# Nanobody variants against bacterial methylenetetrahydrofolate reductase

The nanobody covers a patch of bacterial methylenetetrahydrofolate reductase where helices meet loops. This surface mixes aliphatic and aromatic side chains with polar groups and a few charges. Every structure and binding effect described here comes from computation, not measurement.

Target sequence: MENEHKEDDIKYLKQKVDSGVDFLTTQMFFDNDIHYNFLYRIREAGITVPVLPGIMPITSARQMKRSCELSGTVFPRRFQAILDRFGDSPKAMEQAGIAYATDQIIDLLANGVKNIHIYSMNRPEVAAAIMHNISEIIQC

Starting nanobody: QLQLVESGGGLVQAGGSMRLSCAASGSISFFKYGWHRQAPGKQRELVAAIQYDVTYYDDSVKGRFTISRDNTKNTVYLQMNSLKVEDTAVYYCARSGGYINLYRYWGQGTQVTVSS

This is the structural model for those sequences.
Amino acid sequence: MENEHKEDDIKYLKQKVDSGVDFLTTQMFFDNDIHYNFLYRIREAGITVPVLPGIMPITSARQMKRSCELSGTVFPRRFQAILDRFGDSPKAMEQAGIAYATDQIIDLLANGVKNIHIYSMNRPEVAAAIMHNISEIIQC
Amino acid sequence: QLQLVESGGGLVQAGGSMRLSCAASGSISFFKYGWHRQAPGKQRELVAAIQYDVTYYDDSVKGRFTISRDNTKNTVYLQMNSLKVEDTAVYYCARSGGYINLYRYWGQGTQVTVSS
Repeated sequence: MENEHKEDDIKYLKQKVDSGVDFLTTQMFFDNDIHYNFLYRIREAGITVPVLPGIMPITSARQMKRSCELSGTVFPRRFQAILDRFGDSPKAMEQAGIAYATDQIIDLLANGVKNIHIYSMNRPEVAAAIMHNISEIIQC
Repeated sequence: QLQLVESGGGLVQAGGSMRLSCAASGSISFFKYGWHRQAPGKQRELVAAIQYDVTYYDDSVKGRFTISRDNTKNTVYLQMNSLKVEDTAVYYCARSGGYINLYRYWGQGTQVTVSS
């Protein structure tokens, strides 16, 4: 199986944007620098459309770790430590995952990202907890 | 090397049901998958999509079609109920590329024909 042709994605993306795509959405990531570095690269290539980052709160360390590896998502050392320590404790892992996602969102907002997609994974209470955590930050 | 193989198409009478399958040669867990269709003389259009827990449906199929997946079988499904003649088309399964959620990889298609 091909390794997804990741370097060719910028070239393909330029073609799609030139044909009229208004905005882009992303896969999940757990290191915001992946998103910032991607933005830098596409801006250098002259692609200026908005990019809506996708944030995934973690509810199961094993499944999410496998899926991140398969999708090519970088798994930062800080998050690996959380998964190693709390991954076998479902309630603790959920609490830690909500906190981690909240921190990612705050960092994105502080760096001028205006729109963020939260993947709920059929758990709207997790998304609601995150929204509660940032309710003062997102005020108009 | 990613391969998407659609199956389950065929001839069905209006009001009937049919399930399409899209078998992927690798894991489907985090990728965006879409079912698209192209009727004769028309542009290809998105019918339904799924990524993680998020689903989308075109207004023309809401309530009649259901997209789903089985990660253990690396298969994405389109359940089509209450079929109409205007649902006649070649149906394509597509998967997004890497980091950005644009469809890049396409199957060869399966014909669905709905007779009155």

Residues are numbered sequentially along each chain, without an antibody scheme. All swaps are in the binder, and each design is compared with the working design, the best so far.

Design 1. I100S replaces a CDR3 isoleucine that rests against target L13, L24 and F38. Computed binding goes down sharply, and the swap is dropped. The variant has no reliable pose, but in this setting a small polar side chain probably cannot make up for the lost hydrophobic contact.

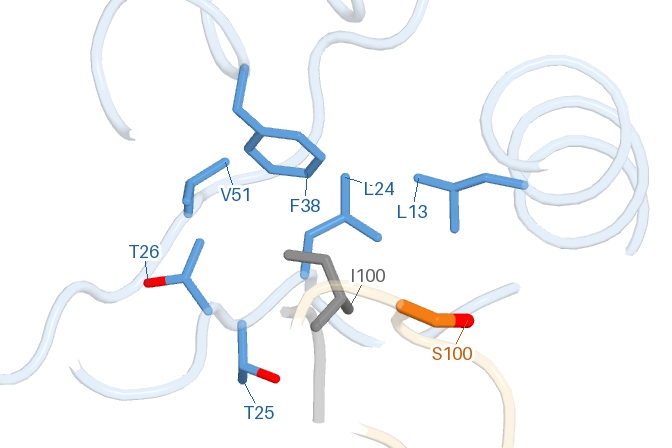
I100S near target L13, L24 and F38, with the old side chain gray, the new one orange and target residues blue. Here and below, any dashes link polar atoms that lie close in one sampled model; the discussion ignores those that don't recur across predictions.

Design 2. Y52M+I100S pairs that swap with one in CDR2, where Y52 hydrogen-bonds to target Q27 and lies against M28, M56, Y119 and M121. The pair is expected to hurt badly, so the start remains the working design. No dependable pose emerges, and since I100S alone fares similarly, methionine's share cannot be judged.

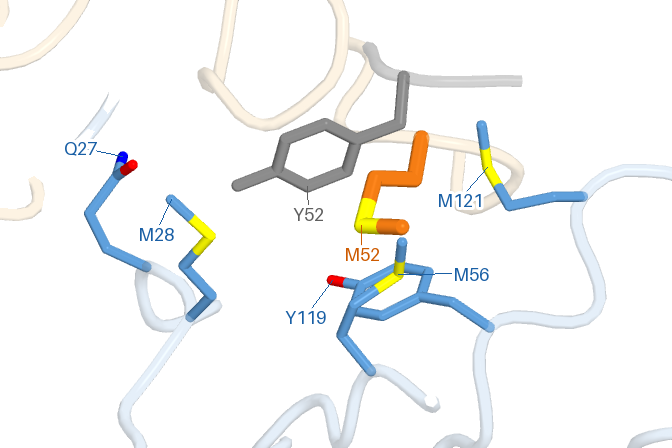
Y52M among target Q27, M28, M56, Y119 and M121.

Design 3. F31Q changes a CDR1 phenylalanine that only grazes target Q27, L70 and S71. Computed binding holds about level, and F31 stays. Glutamine hydrogen-bonds to target Q27, but binder Q51 loses its bond to that residue and binder D53 loses one to the target M121 backbone. Gain and losses may cancel.

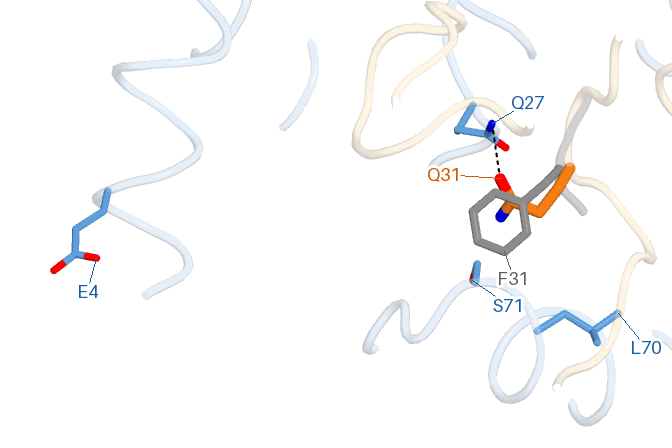
F31Q beside target Q27, L70 and S71.

Design 4. F30N replaces a CDR1 residue that contacts target M28, M64 and S67 and bonds to Q27 through its backbone. Computed binding goes up, making this the working design. Asparagine hydrogen-bonds to target S67 and S71, suggesting that a compact amide suits these serines better than a ring does. Elsewhere, binder Y52, G98 and N101 gain bonds to target M28, Q27 and Y119 respectively, while binder Q51 and D53 lose bonds, so the benefit may not be purely local.

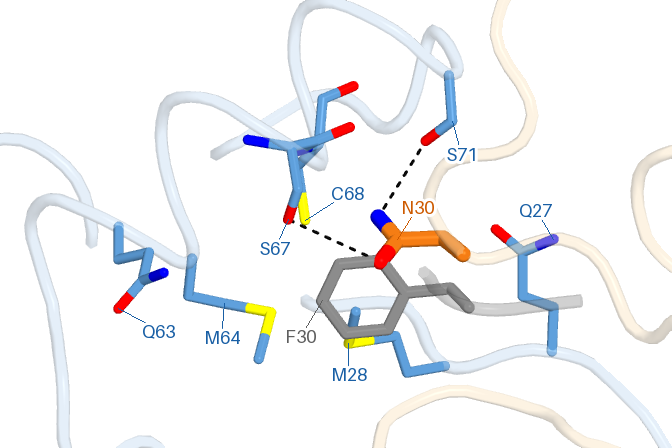
F30N with target M28, M64, S67 and S71.

Design 5. N101D alters a CDR3 asparagine that pairs backbones with target T25 and hydrogen-bonds to T25, Y119 and the T26 backbone. The result is a steep fall in computed binding, and N101 is retained. There is no trustworthy pose to inspect. Aspartate has nearly the same shape, but its charged side chain cannot donate hydrogen bonds, which probably upsets this network.

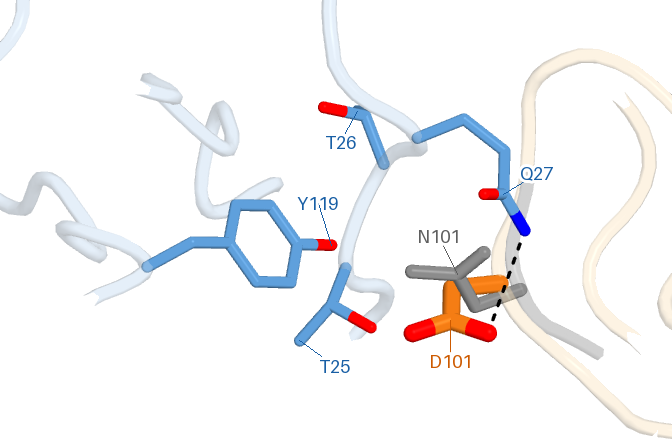
N101D near target T25, T26 and Y119.

Design 6. D53N removes the charge from a CDR2 residue leaning on target M121. Computed binding barely moves, and the swap is not kept. Asparagine makes the same contact, so charge seems to matter little here.

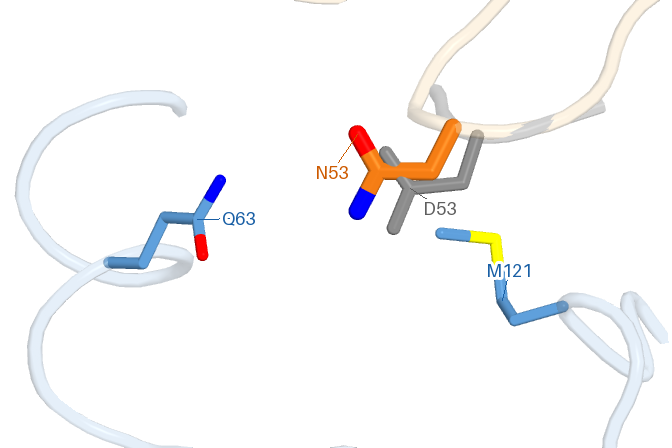
D53N beside target Q63 and M121.

Design 7. V54D+S96G changes a CDR2 valine that brushes target M121 and a CDR3 serine with no lasting target contact. Together they are expected to help, and both join F30N in the working design. D54 hydrogen-bonds to the target M121 backbone, while G96 still makes no steady contact. The new bond could be responsible, as could the freedom glycine gives the loop, but neither swap is tested alone.

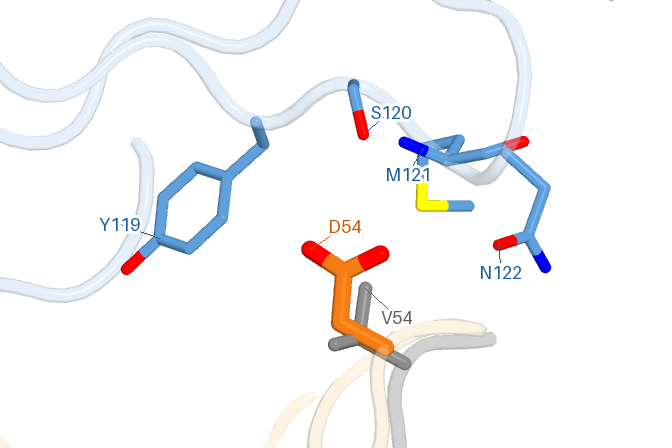
V54D near target Y119, S120, M121 and N122.

Design 8. Y33M exchanges a CDR1 tyrosine that has no persistent contact with the target. Computed binding is essentially unchanged, so tyrosine remains. Methionine does not engage the target either, which probably explains the tolerance.

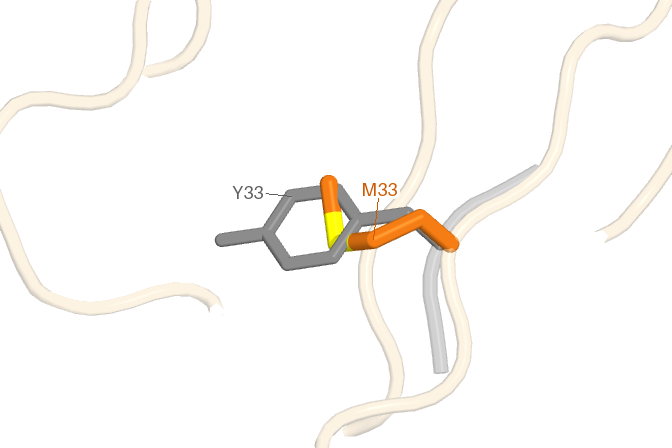
Y33M, with no target residue close enough to draw.

Design 9. N30G removes the side chain that bonds to target S67 and S71. Computed binding goes down, and N30 stays. Glycine only skims target Q27 and L70. Binder D54 gains contact with target M121, but binder L102 loses contact with target L24. The drop suggests that asparagine contributes interactions of its own, beyond being smaller than phenylalanine.

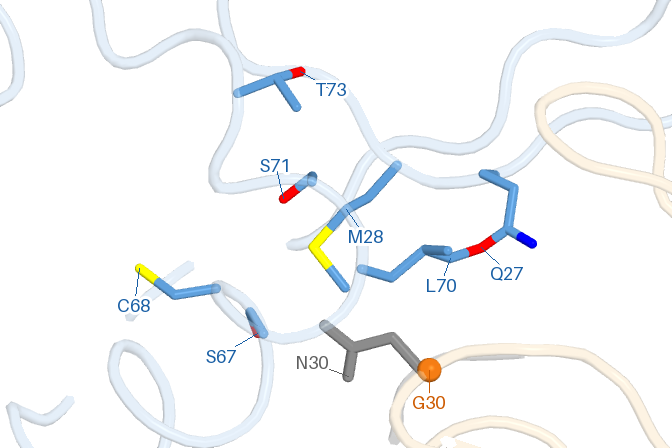
N30G with target Q27, S67, L70 and S71.

Design 10. N101D+Y105H changes the asparagine bonded to target T25, T26 and Y119, along with a CDR3 tyrosine lacking steady target contact. Computed binding drops a long way, and neither swap is kept. The variant cannot be placed reliably. N101D alone could account for the loss, and histidine evidently does not rescue it.

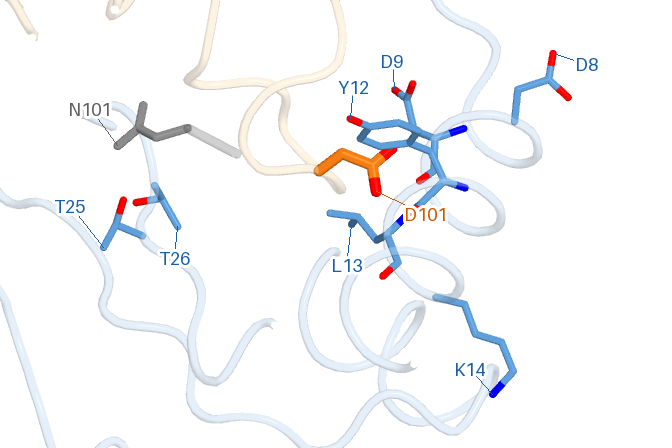
N101D, laid onto the earlier design's pose, near target T25 and T26.

Design 11. Y52I replaces the tyrosine that now bonds to the target M28 backbone and sits among M28, M56, Y119 and M121. This is expected to hurt greatly, so Y52 remains. No convincing pose is found. Isoleucine is hydrophobic, but probably cannot stand in for the ring's reach, flat face and hydroxyl.

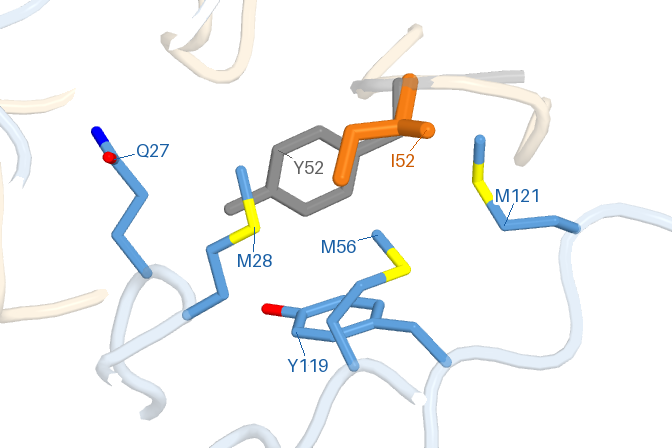
Y52I, laid onto the earlier design's pose, among target M28, M56, Y119 and M121.

Design 12. N101S shortens the side chain facing target T25, T26 and Y119 while leaving it neutral and polar. Computed binding falls heavily, and the swap is set aside. The new contacts are uncertain. Taken with N101D, the result suggests that this site needs both the length and the bonding pattern of the amide.

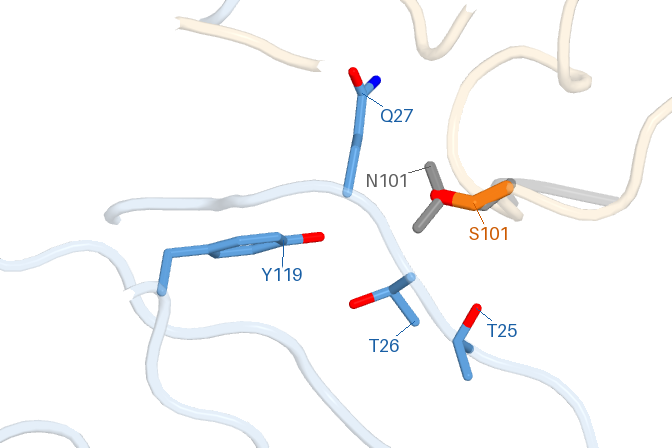
N101S near target T25, T26 and Y119.

Design 13. I100S returns, now alongside F30N+V54D+S96G, with the isoleucine still against target L13, L24 and F38. This time computed binding goes up, and the swap enters the working design. Serine keeps contact with L13 and F38 and bonds to target D8 through both side chain and backbone. Binder Y99 also gains bonds to target D8 and T26 and contact with Q27. The earlier swaps may let CDR3 settle where these bonds repay the lost hydrophobic bulk, though which of them matters is unresolved.

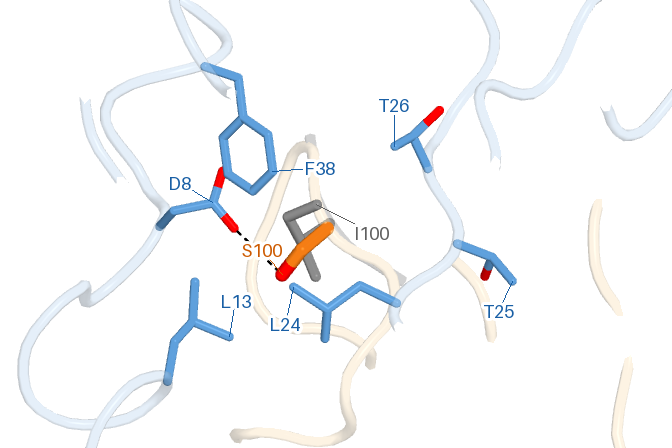
I100S with target D8, L13, L24 and F38.

Design 14. Y105V puts a small branched residue in place of the CDR3 tyrosine that has no steady target partner. Computed binding goes far down, so Y105 stays. The variant has no reliable pose, and the contacts do not explain the loss. The ring may support the loop's shape.

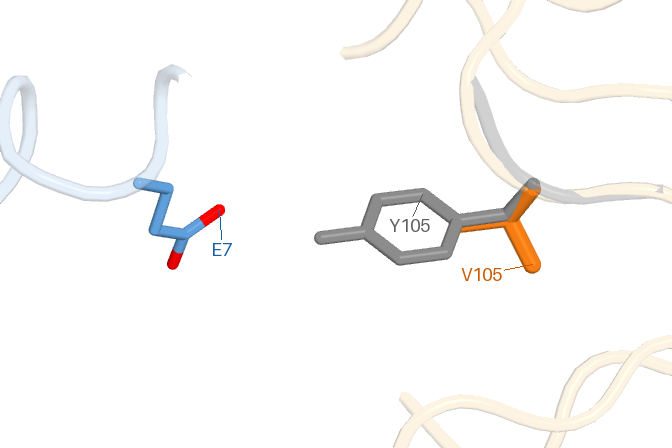
Y105V, laid onto the earlier design's pose, near target E7.

Design 15. L102M changes a CDR3 leucine nestled among target Y12, L13, K16, V21 and L24. The swap is expected to hurt severely and is discarded. Although no pose is dependable, leucine's compact branch may fit this helix-side patch better than a longer, more flexible chain.

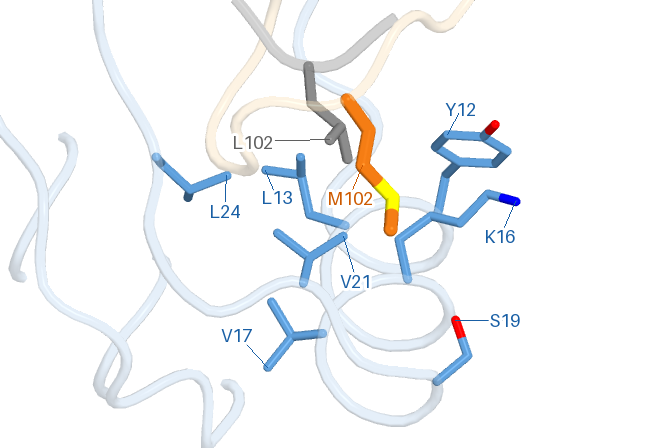
L102M, laid onto the earlier design's pose, among target Y12, L13, K16, V21 and L24.

Design 16. G98P replaces a CDR3 glycine whose backbone bonds to target Q27. Computed binding plunges, and glycine is retained. The complex cannot be modelled with confidence. Proline restricts backbone angles and lacks an amide hydrogen, and either feature could disturb this stretch of loop.

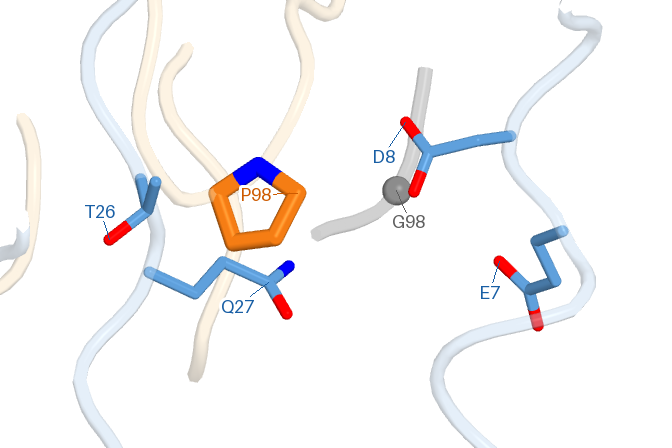
G98P, laid onto the earlier design's pose, near target D8, T26 and Q27.

Design 17. Y99W enlarges a CDR3 residue that bonds to target T26 and H35, lies against F29, I34 and F38, and makes backbone bonds to D8 and Q27. A large fall in computed binding leaves the working design as it is. No credible pose results. Tryptophan may be too bulky here, and it lacks tyrosine's hydroxyl.

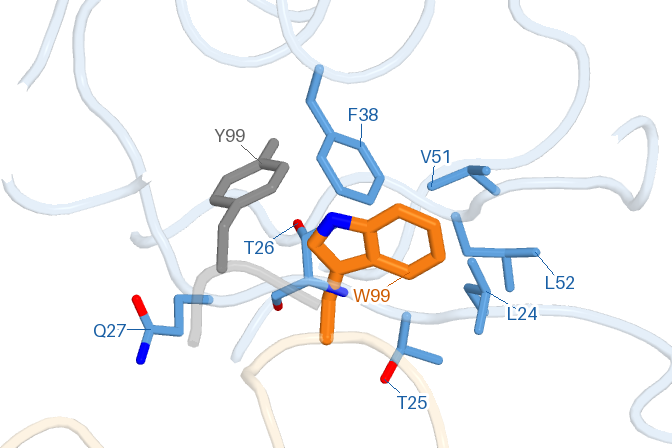
Y99W, laid onto the earlier design's pose, near target T26, Q27 and F38.

The best overall is design 13, carrying F30N+V54D+S96G+I100S. Its computed binding is far above that of the start, and its interface is predicted with moderate confidence.

Final nanobody: QLQLVESGGGLVQAGGSMRLSCAASGSISNFKYGWHRQAPGKQRELVAAIQYDDTYYDDSVKGRFTISRDNTKNTVYLQMNSLKVEDTAVYYCARGGGYSNLYRYWGQGTQVTVSS

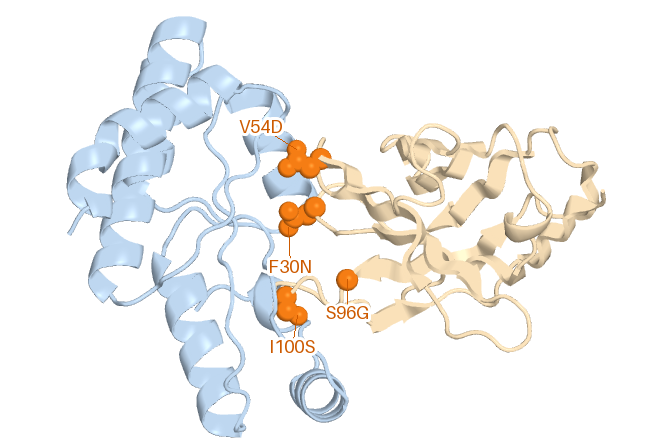
The final complex, with the target pale blue, the binder pale orange and side chains that differ from the start as orange spheres.

On this target, the predictions favor an interface centred on the binder's CDR3. That means glycine at 98, tyrosine at 99 against target H35 and F38, an asparagine amide at 101 beside target T25 and T26, and leucine at 102 in the patch around target L13. Serine is favored at 100, where it reaches target D8, but only in the design that also carries F30N+V54D+S96G. In the starting sequence, isoleucine does far better.

In the other loops, the predictions favor tyrosine at binder position 52, among the target's methionines, and a small amide at 30. In the final model, N30 bonds to target Q27 and touches S71, so its partners can shift. Aspartate at 54 is favored as a pair with glycine at 96, while positions 31, 33 and 53 tolerate the swaps tried.

The predictions argue against an acid or a shorter side chain at 101, isoleucine at 52, glycine at 30, proline at 98, and even the seemingly mild Y99W and L102M. They also favor keeping Y105, although it makes no steady contact with the target.